A two-helix minibinder against a bacterial ACR family protein

The starting design is a 65-residue minibinder that lays two helices against the strands and loops of a bacterial ACR family protein. Every structure and binding outcome here is a computed prediction, not a measurement.

Starting design: QTKAERIREAERDVEKSMRNFYAAQDNYEKAPPGLAGEQAFKRMMENLEIWEDMVEELYYARQAQ

Target: MLCGYVYSDAKEVCIKEACVEAEIASTDLEKQQGLMERETLAQDGGMLFVFEEEKVRTFWMKNMRFPLDIIWVDADKRIVDIHENVPPCHGSCPANICEFPVKFVLEVNSGFVERNKIQVGDTLEF

Structure prediction before any mutation:
Amino acid sequence: MLCGYVYSDAKEVCIKEACVEAEIASTDLEKQQGLMERETLAQDGGMLFVFEEEKVRTFWMKNMRFPLDIIWVDADKRIVDIHENVPPCHGSCPANICEFPVKFVLEVNSGFVERNKIQVGDTLEF
Amino acid sequence: QTKAERIREAERDVEKSMRNFYAAQDNYEKAPPGLAGEQAFKRMMENLEIWEDMVEELYYARQAQ
């Protein structure tokens, strides 16, 4: 039985001079699984969620084992919002909602945004 | 309807849909495993989609002339 794999492909995603090797989640199953149950994420790792439409979306930290920075991205690959240091959650999990329509979401280890001085308005390259 | 009225209506819809989502989440967490749990999860996800839609409507109400 397949387990532990959300996705087998990876792609380099850069913001300014900071790059991560991001796993791509594009199917509903991959997006639903996300990074849940992972024990770690490499410091230069991440996950890029790819949607077919630009819409308001929610993410939650249910069954995560470590905190994340969540980077919300519009169809022009421009950052429209950032949720930093979002803690893991079990049970009654708050939904993290972005008030702007997005087409991509990049999840990286907590601290990536602060360390690299990433801001709303920056553009992703991938 | 004026822009201000559309925004106030959308804000109320966001508030209501958010409460409905968290109520559905509580129901899901209390549901027994099996079919009842699966149905409660589906209802929770349906309410999440409604909440997302209401937030999107608020975004467009704020953008309108």

On the binder's first helix, Y22, Q25 and E29 meet the target loop running from S92 to A95, offering both packing and hydrogen bonds. On the second helix, M44 rests on target W60, L48 on T58, and W51 on A95 and I97. Binder E52 hydrogen-bonds to target T58, and binder E56 to the backbone of V56. Binder V55 sits among target V56, I97 and E99, while binder Y59 lies against F100 and P101. Each mutant is made from the best design so far, called the template, and is compared with it.

1. Suppose someone claims that the mutant with Y22K and Y59P is a better binder than the template. Do you agree? The prediction disagrees, finding it far worse. In the template, Y22 touches target P94 and hydrogen-bonds to the backbone of A95, while Y59 covers target F100 and P101. The mutant cannot be placed reliably on the target. It loses two aromatic rings, and proline tends to disrupt helices, so either edit could be responsible.

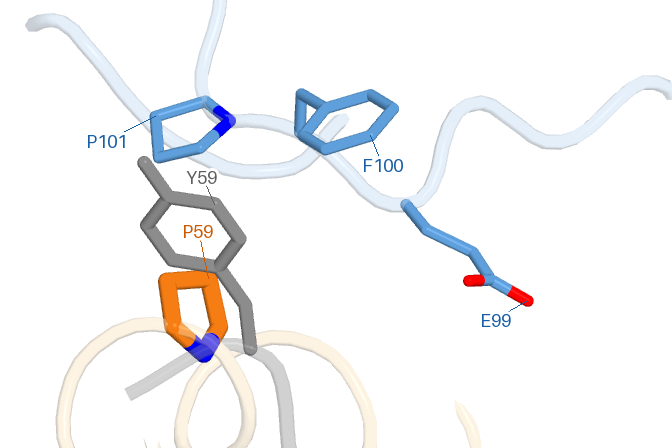
Binder edit Y59P is shown with the old side chain in gray, the new one in orange, and target E99, F100 and P101 in blue. The close-ups each come from a single predicted structure, whose polar contacts are dashed; the description keeps to bonds found in a majority of the models.

2. Does the E52I mutant bind the target more tightly than the template does? No, it is predicted to bind less tightly. Glutamate lies along target V56, R57 and T58, hydrogen-bonding to the backbone and side chain of T58. Isoleucine still touches V56 and T58, but its hydrocarbon side chain cannot form those bonds, which probably explains the decline. Binder L48 also loses touch with T58, and a new salt bridge from binder R62 to target E99 apparently fails to compensate.

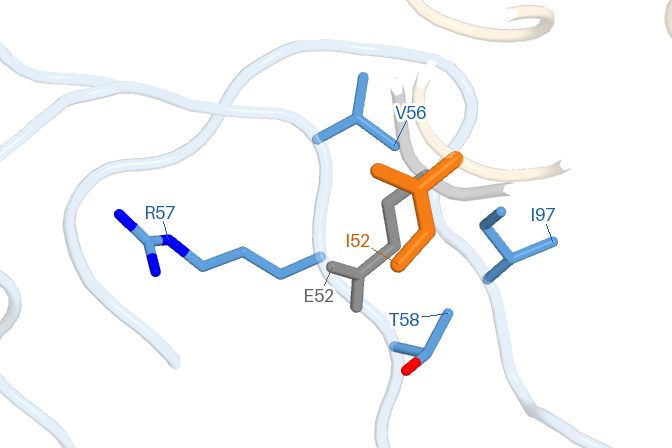
Binder edit E52I is shown with target V56, R57, T58 and I97.

3. What happens to affinity when Q25Y, L48N and Y59M enter the binder together? Predicted affinity falls steeply. Y25 keeps glutamine's contacts with target S92 and C93, and adds W60 and a hydrogen bond to the G91 backbone. N48 hydrogen-bonds to target T58 where leucine packs, and M59 still meets F100 and P101. Binder F21 and W51 gain contact with target W60 and T58 respectively, while Y22 leaves P94. These contacts do not explain so large a fall.

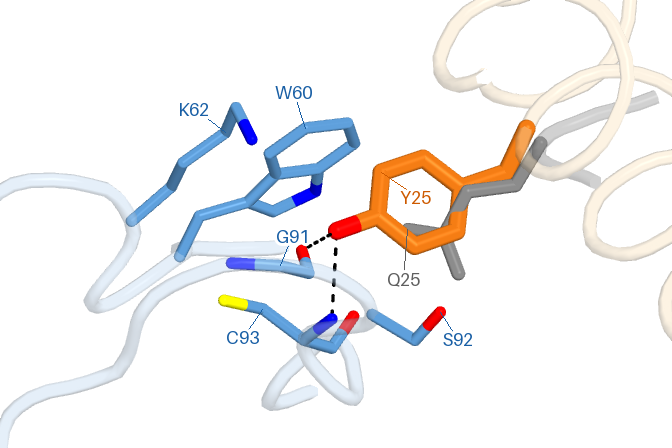
Binder edit Q25Y appears beside target W60, K62, G91, S92 and C93.

4. Does E52L favor binding or disfavor it? It strongly disfavors predicted binding. Leucine lies against target R57, T58 and I97, giving up glutamate's contact with V56 and its hydrogen bonds to T58. Binder Y22 also parts from target P94, and binder V55 from I97. As with isoleucine, the likely lesson is that nonpolar packing cannot replace a hydrogen-bond acceptor facing this strand.

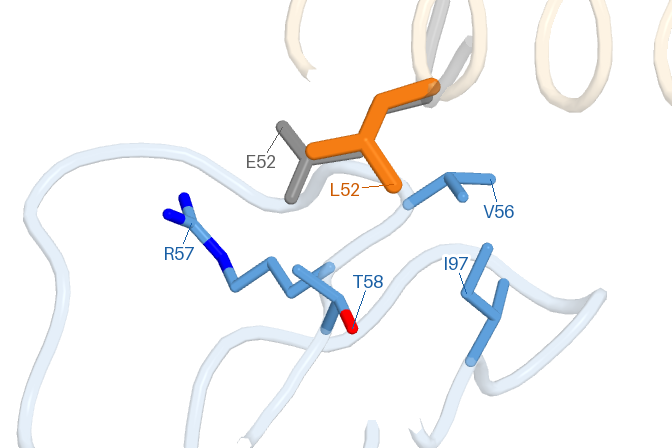
Target V56, R57, T58 and I97 are drawn around binder edit E52L.

5. Does E56K strengthen the binder's hold on the target? No, the modelled hold becomes much weaker. Lysine still touches target V56, but glutamate's hydrogen bond to that residue's backbone is gone. A carboxylate can accept a bond from a backbone NH, whereas lysine's charged amine can only donate. That difference is a plausible cause, and a positive charge near target K55 may add to the cost.

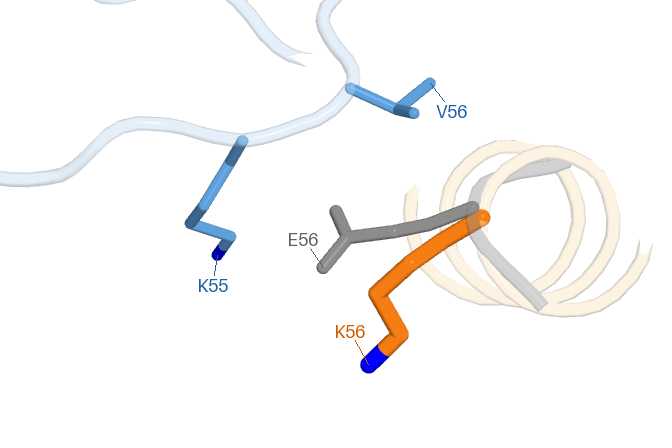
Binder edit E56K is shown next to target K55 and V56.

6. Would you agree that R19E, V55I and E57R together make a better binder than the template? The prediction says otherwise, and has the mutant binding worse. Binder positions 19 and 57 have no lasting contact with the target before or after, and I55 meets target V56, I97 and E99 just as valine does. Binder Y22 loses its packing against P94, but the contacts do not reveal which edit is responsible.

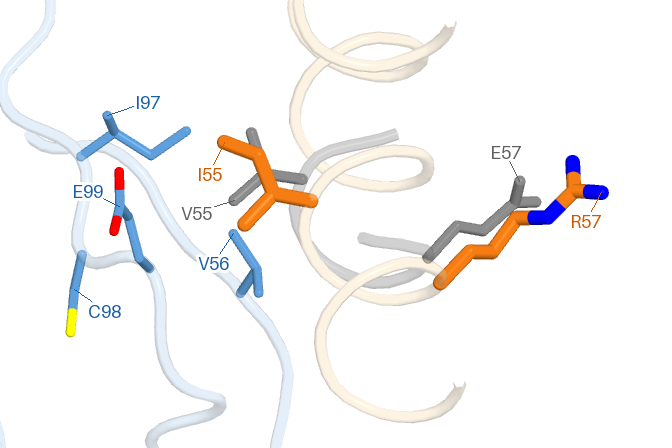
Binder edits V55I and E57R appear with target V56, I97, C98 and E99.

7. Does the mutant carrying F41R and E52L bind more tightly than the template? No, less tightly, according to the prediction. Neither phenylalanine nor arginine at binder position 41 engages the target steadily. L52 again rests on target R57, T58 and I97 without glutamate's hydrogen bonds, the probable source of the loss. The decline is smaller than with E52L alone, for reasons the contacts leave unexplained.

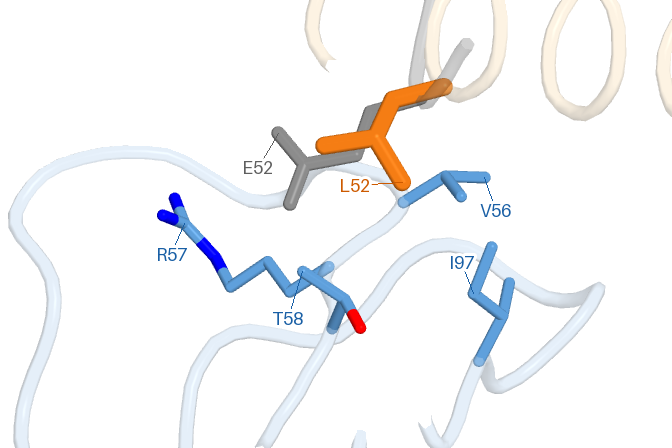
Binder edit E52L is drawn beside target V56, R57, T58 and I97.

8. What becomes of affinity when Y59F is introduced? Computed affinity holds about steady, and the template keeps its tyrosine. Phenylalanine lies against target F100 and P101 just as tyrosine does. Since the two differ only by a hydroxyl, that group seems to contribute little here. The ring they share is a natural partner for an aromatic side chain and a proline.

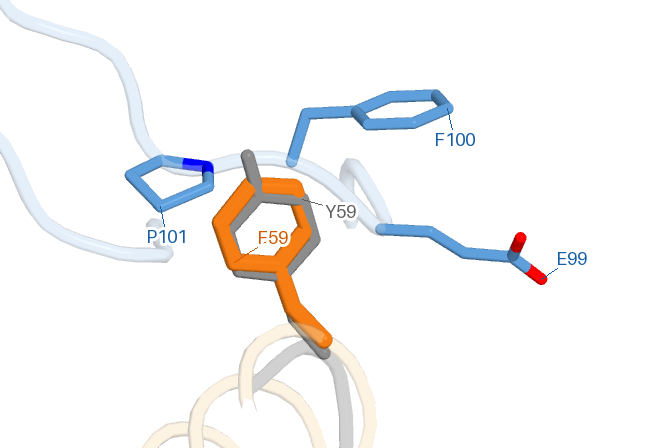
Binder edit Y59F is shown with target E99, F100 and P101.

9. Do Y22K, E52F and E56I together favor binding or disfavor it? They are predicted to disfavor it heavily. The original residues hydrogen-bond to the target backbone at A95, T58 and V56 respectively. No dependable arrangement of the complex emerges for the mutant, so its contacts cannot be described. Removing backbone partners from both helices at once may leave too little to position the binder.

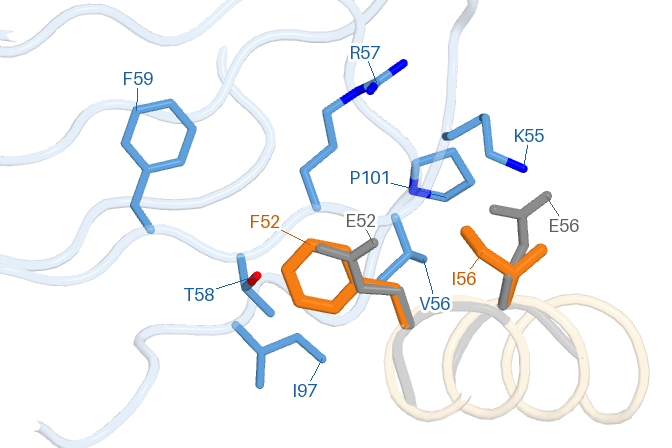
Binder edits E52F and E56I, with the mutant laid onto the template's pose, appear near target K55, V56, R57 and T58.

10. Does L48V strengthen the binder's grip? Yes, it strengthens predicted binding, and this mutant becomes the template. Leucine and valine both rest against target T58, so the contacts alone do not explain the gain. Valine is shorter and branches closer to the backbone, and one possibility is that this compact nonpolar shape fits more comfortably between the helix and the target strand.

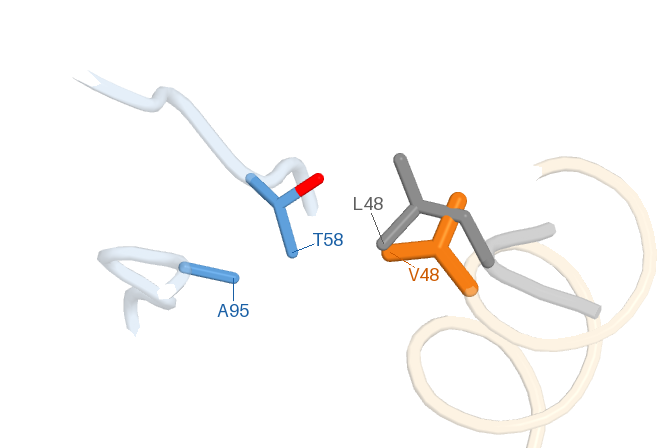
Binder edit L48V is shown beside target T58 and A95.

11. Someone proposes that adding F21Y and E56Q gives a better binder than the template. Agree or disagree? Agree, since it is predicted to bind better, and both edits pass into the template. Q56 keeps the packing and backbone hydrogen bond at target V56 and also reaches K55. Its amide can still accept a hydrogen bond, which may be why it is tolerated where lysine is not. Y21 only grazes target W60 and A95, whereas phenylalanine rests on A95, and binder Q25 gains contact with W60. Neither edit can take the credit alone.

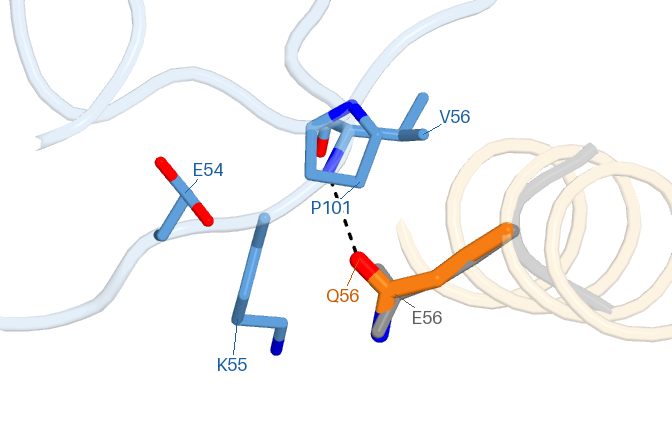
Binder edit E56Q appears with target E54, K55, V56 and P101.

12. Does the mutant with Y21F, Q25R and Y28W bind more tightly than the template? Yes, it is modelled as tighter, and all three edits are carried forward. The restored F21 settles on target A95. R25 retains glutamine's contact with target W60 and its bond to the C93 backbone, while adding a hydrogen bond to S92. Binder E29 also picks up a bond to S92. W28 leans on target K62, which tyrosine hardly reaches. Arginine's long, donor-rich side chain and tryptophan's broad ring could both help, but their effects are not separated.

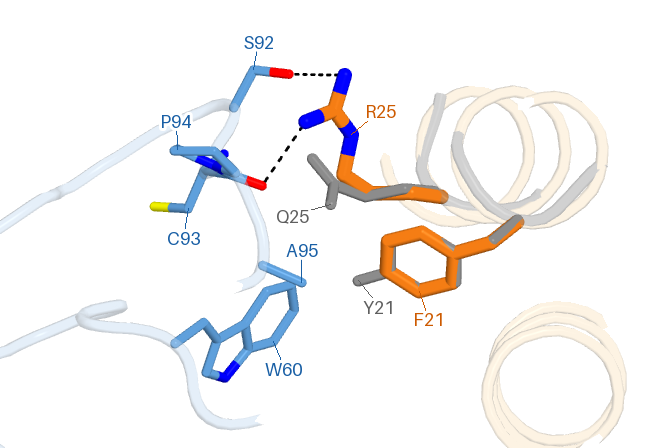
Binder edits Q25R and Y21F are shown with target W60, S92, C93, P94 and A95.

13. What happens to affinity when Y22F is made in this template? Expected affinity falls. Tyrosine rests on target P94 and hydrogen-bonds to the A95 backbone, but phenylalanine keeps no stable contact, and binder R25 comes away from target W60. The same hydroxyl that seems dispensable at binder position 59 appears to matter here, perhaps because its bond holds the ring against the loop.

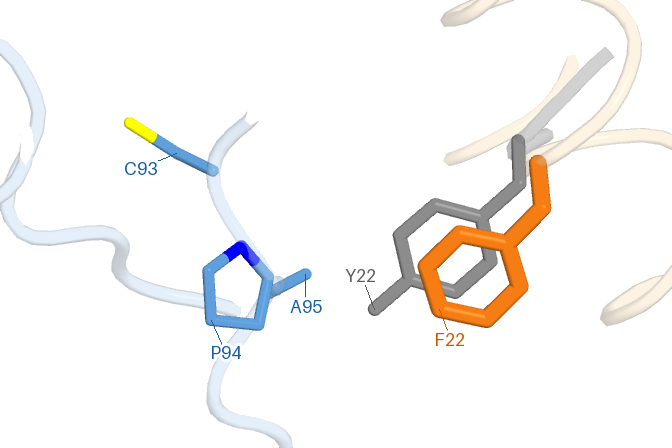
Binder edit Y22F is drawn with target C93, P94 and A95.

14. Is Y22W favorable or unfavorable for binding? It is very unfavorable in the prediction. Tryptophan keeps neither tyrosine's packing with target P94 nor its bond to A95, and finds no steady substitute. Its indole can donate a hydrogen bond, but from a different place on a bulkier ring, which suggests that this site needs a particular geometry as well as an aromatic surface.

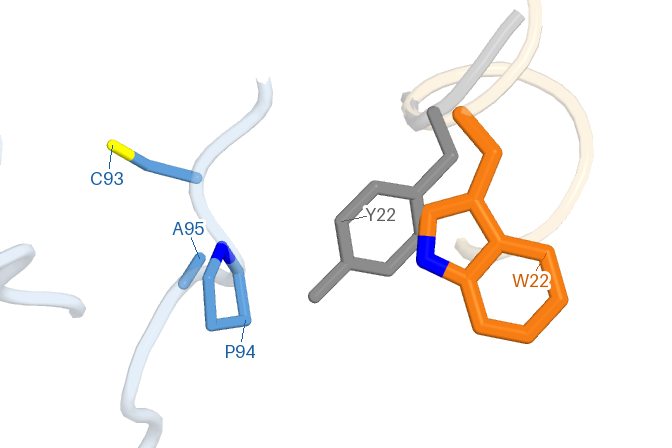
Target C93, P94 and A95 are shown beside binder edit Y22W.

15. Does Y22K on its own strengthen the hold on the target? No, computed binding gets weaker. Tyrosine's contacts with target P94 and A95 disappear, and lysine forms no lasting ones. Binder R25 also loses its packing with target W60 and its hydrogen bond to S92. Lysine can donate hydrogen bonds, but its flexible chain is presumably a poor replacement for a rigid ring that holds the donor in place.

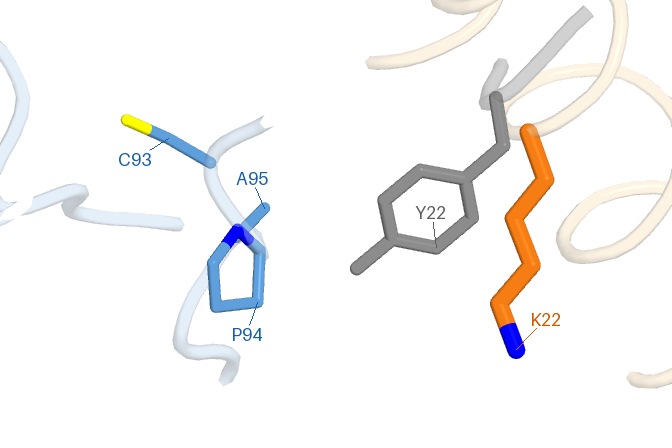
Binder edit Y22K appears next to target C93, P94 and A95.

16. Would you accept the claim that E29D, E52D and Y59M improve on the template? The prediction rejects it, with far worse binding and no trustworthy placement on the target. In the template, E29 bonds to target S92, E52 bonds to T58, and Y59 lies on F100 and P101. Aspartate keeps glutamate's charge but is one carbon shorter, so it may fail to reach. Methionine removes a ring at the same time, leaving the cause unresolved.

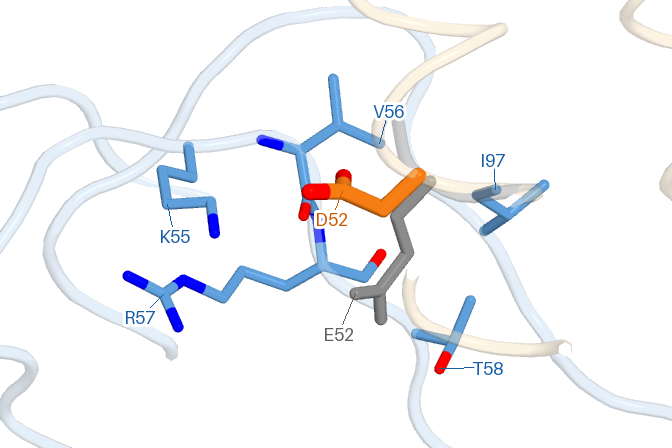
Binder edit E52D, with the mutant laid onto the template's pose, is shown with target K55, V56, R57, T58 and I97.

17. Does the Y22R mutant bind more tightly than the template? No, it is expected to bind less tightly. Arginine makes no persistent contact in place of tyrosine's with target P94 and A95, and binder R25 again loses W60. Although arginine ends in a flat group able to donate hydrogen bonds, it apparently cannot reproduce the fit of a phenol against this loop.

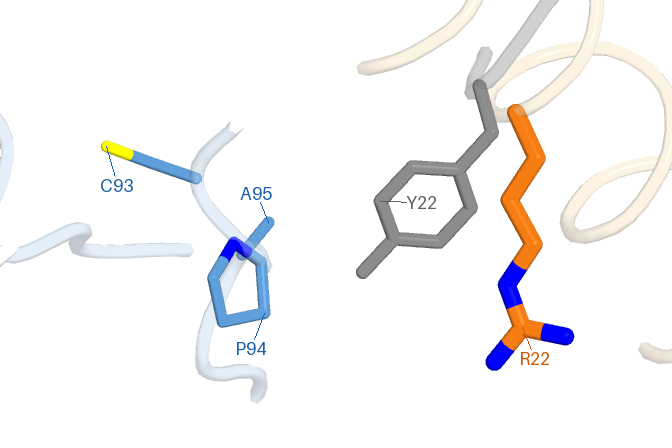
Binder edit Y22R is shown with target C93, P94 and A95.

18. What happens to affinity when E29R, K42L and W51L are introduced? Predicted affinity drops sharply, and the mutant's position on the target becomes uncertain. In the template, W51 spans target T58, A95 and I97, E29 bonds to target S92, and K42 has no regular target partner. Leucine probably covers less surface than tryptophan, and arginine turns an acceptor into a donor of opposite charge, but no single edit is isolated.

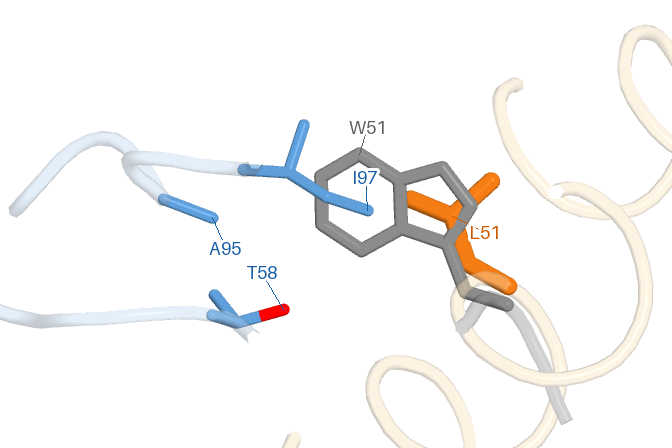
Binder edit W51L is drawn beside target T58, A95 and I97.

The best design overall is mutant 12, which has a confidently modelled interface and is predicted to bind far better than the starting design. It carries Q25R, Y28W, L48V and E56Q, with position 21 back at its original phenylalanine.

Final design: QTKAERIREAERDVEKSMRNFYAARDNWEKAPPGLAGEQAFKRMMENVEIWEDMVQELYYARQAQ

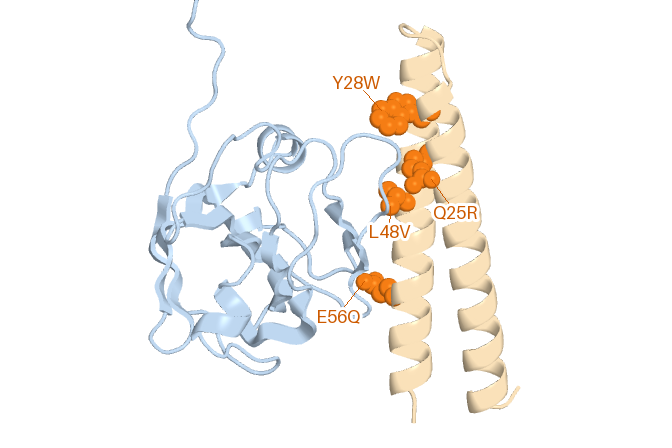
The whole final complex is shown with the target in pale blue, the binder in pale orange, and the side chains that differ from the start as orange spheres.

What, then, does this target want from a binder? The predictions favor side chains that hydrogen-bond to its exposed backbone: tyrosine at binder position 22 for target A95, glutamate at 52 for T58, and an acceptor such as glutamine or glutamate at 56 for V56.

Around these bonds they favor close packing. Valine is preferred to leucine at binder position 48, and either tyrosine or phenylalanine serves at 59, against target F100 and P101. Arginine at 25 and tryptophan at 28 are favored as part of a joint change, facing target W60, S92, C93 and K62. Binder F21, E29, M44, W51 and V55 complete the interface, although none is tested alone.

The predictions argue against replacing binder Y22, even with another aromatic residue, against leucine or isoleucine at 52, and against lysine at 56. Proline or methionine at 59, aspartate at 29 or 52, and leucine at 51 also deserve caution, though they appear only in combination with other edits.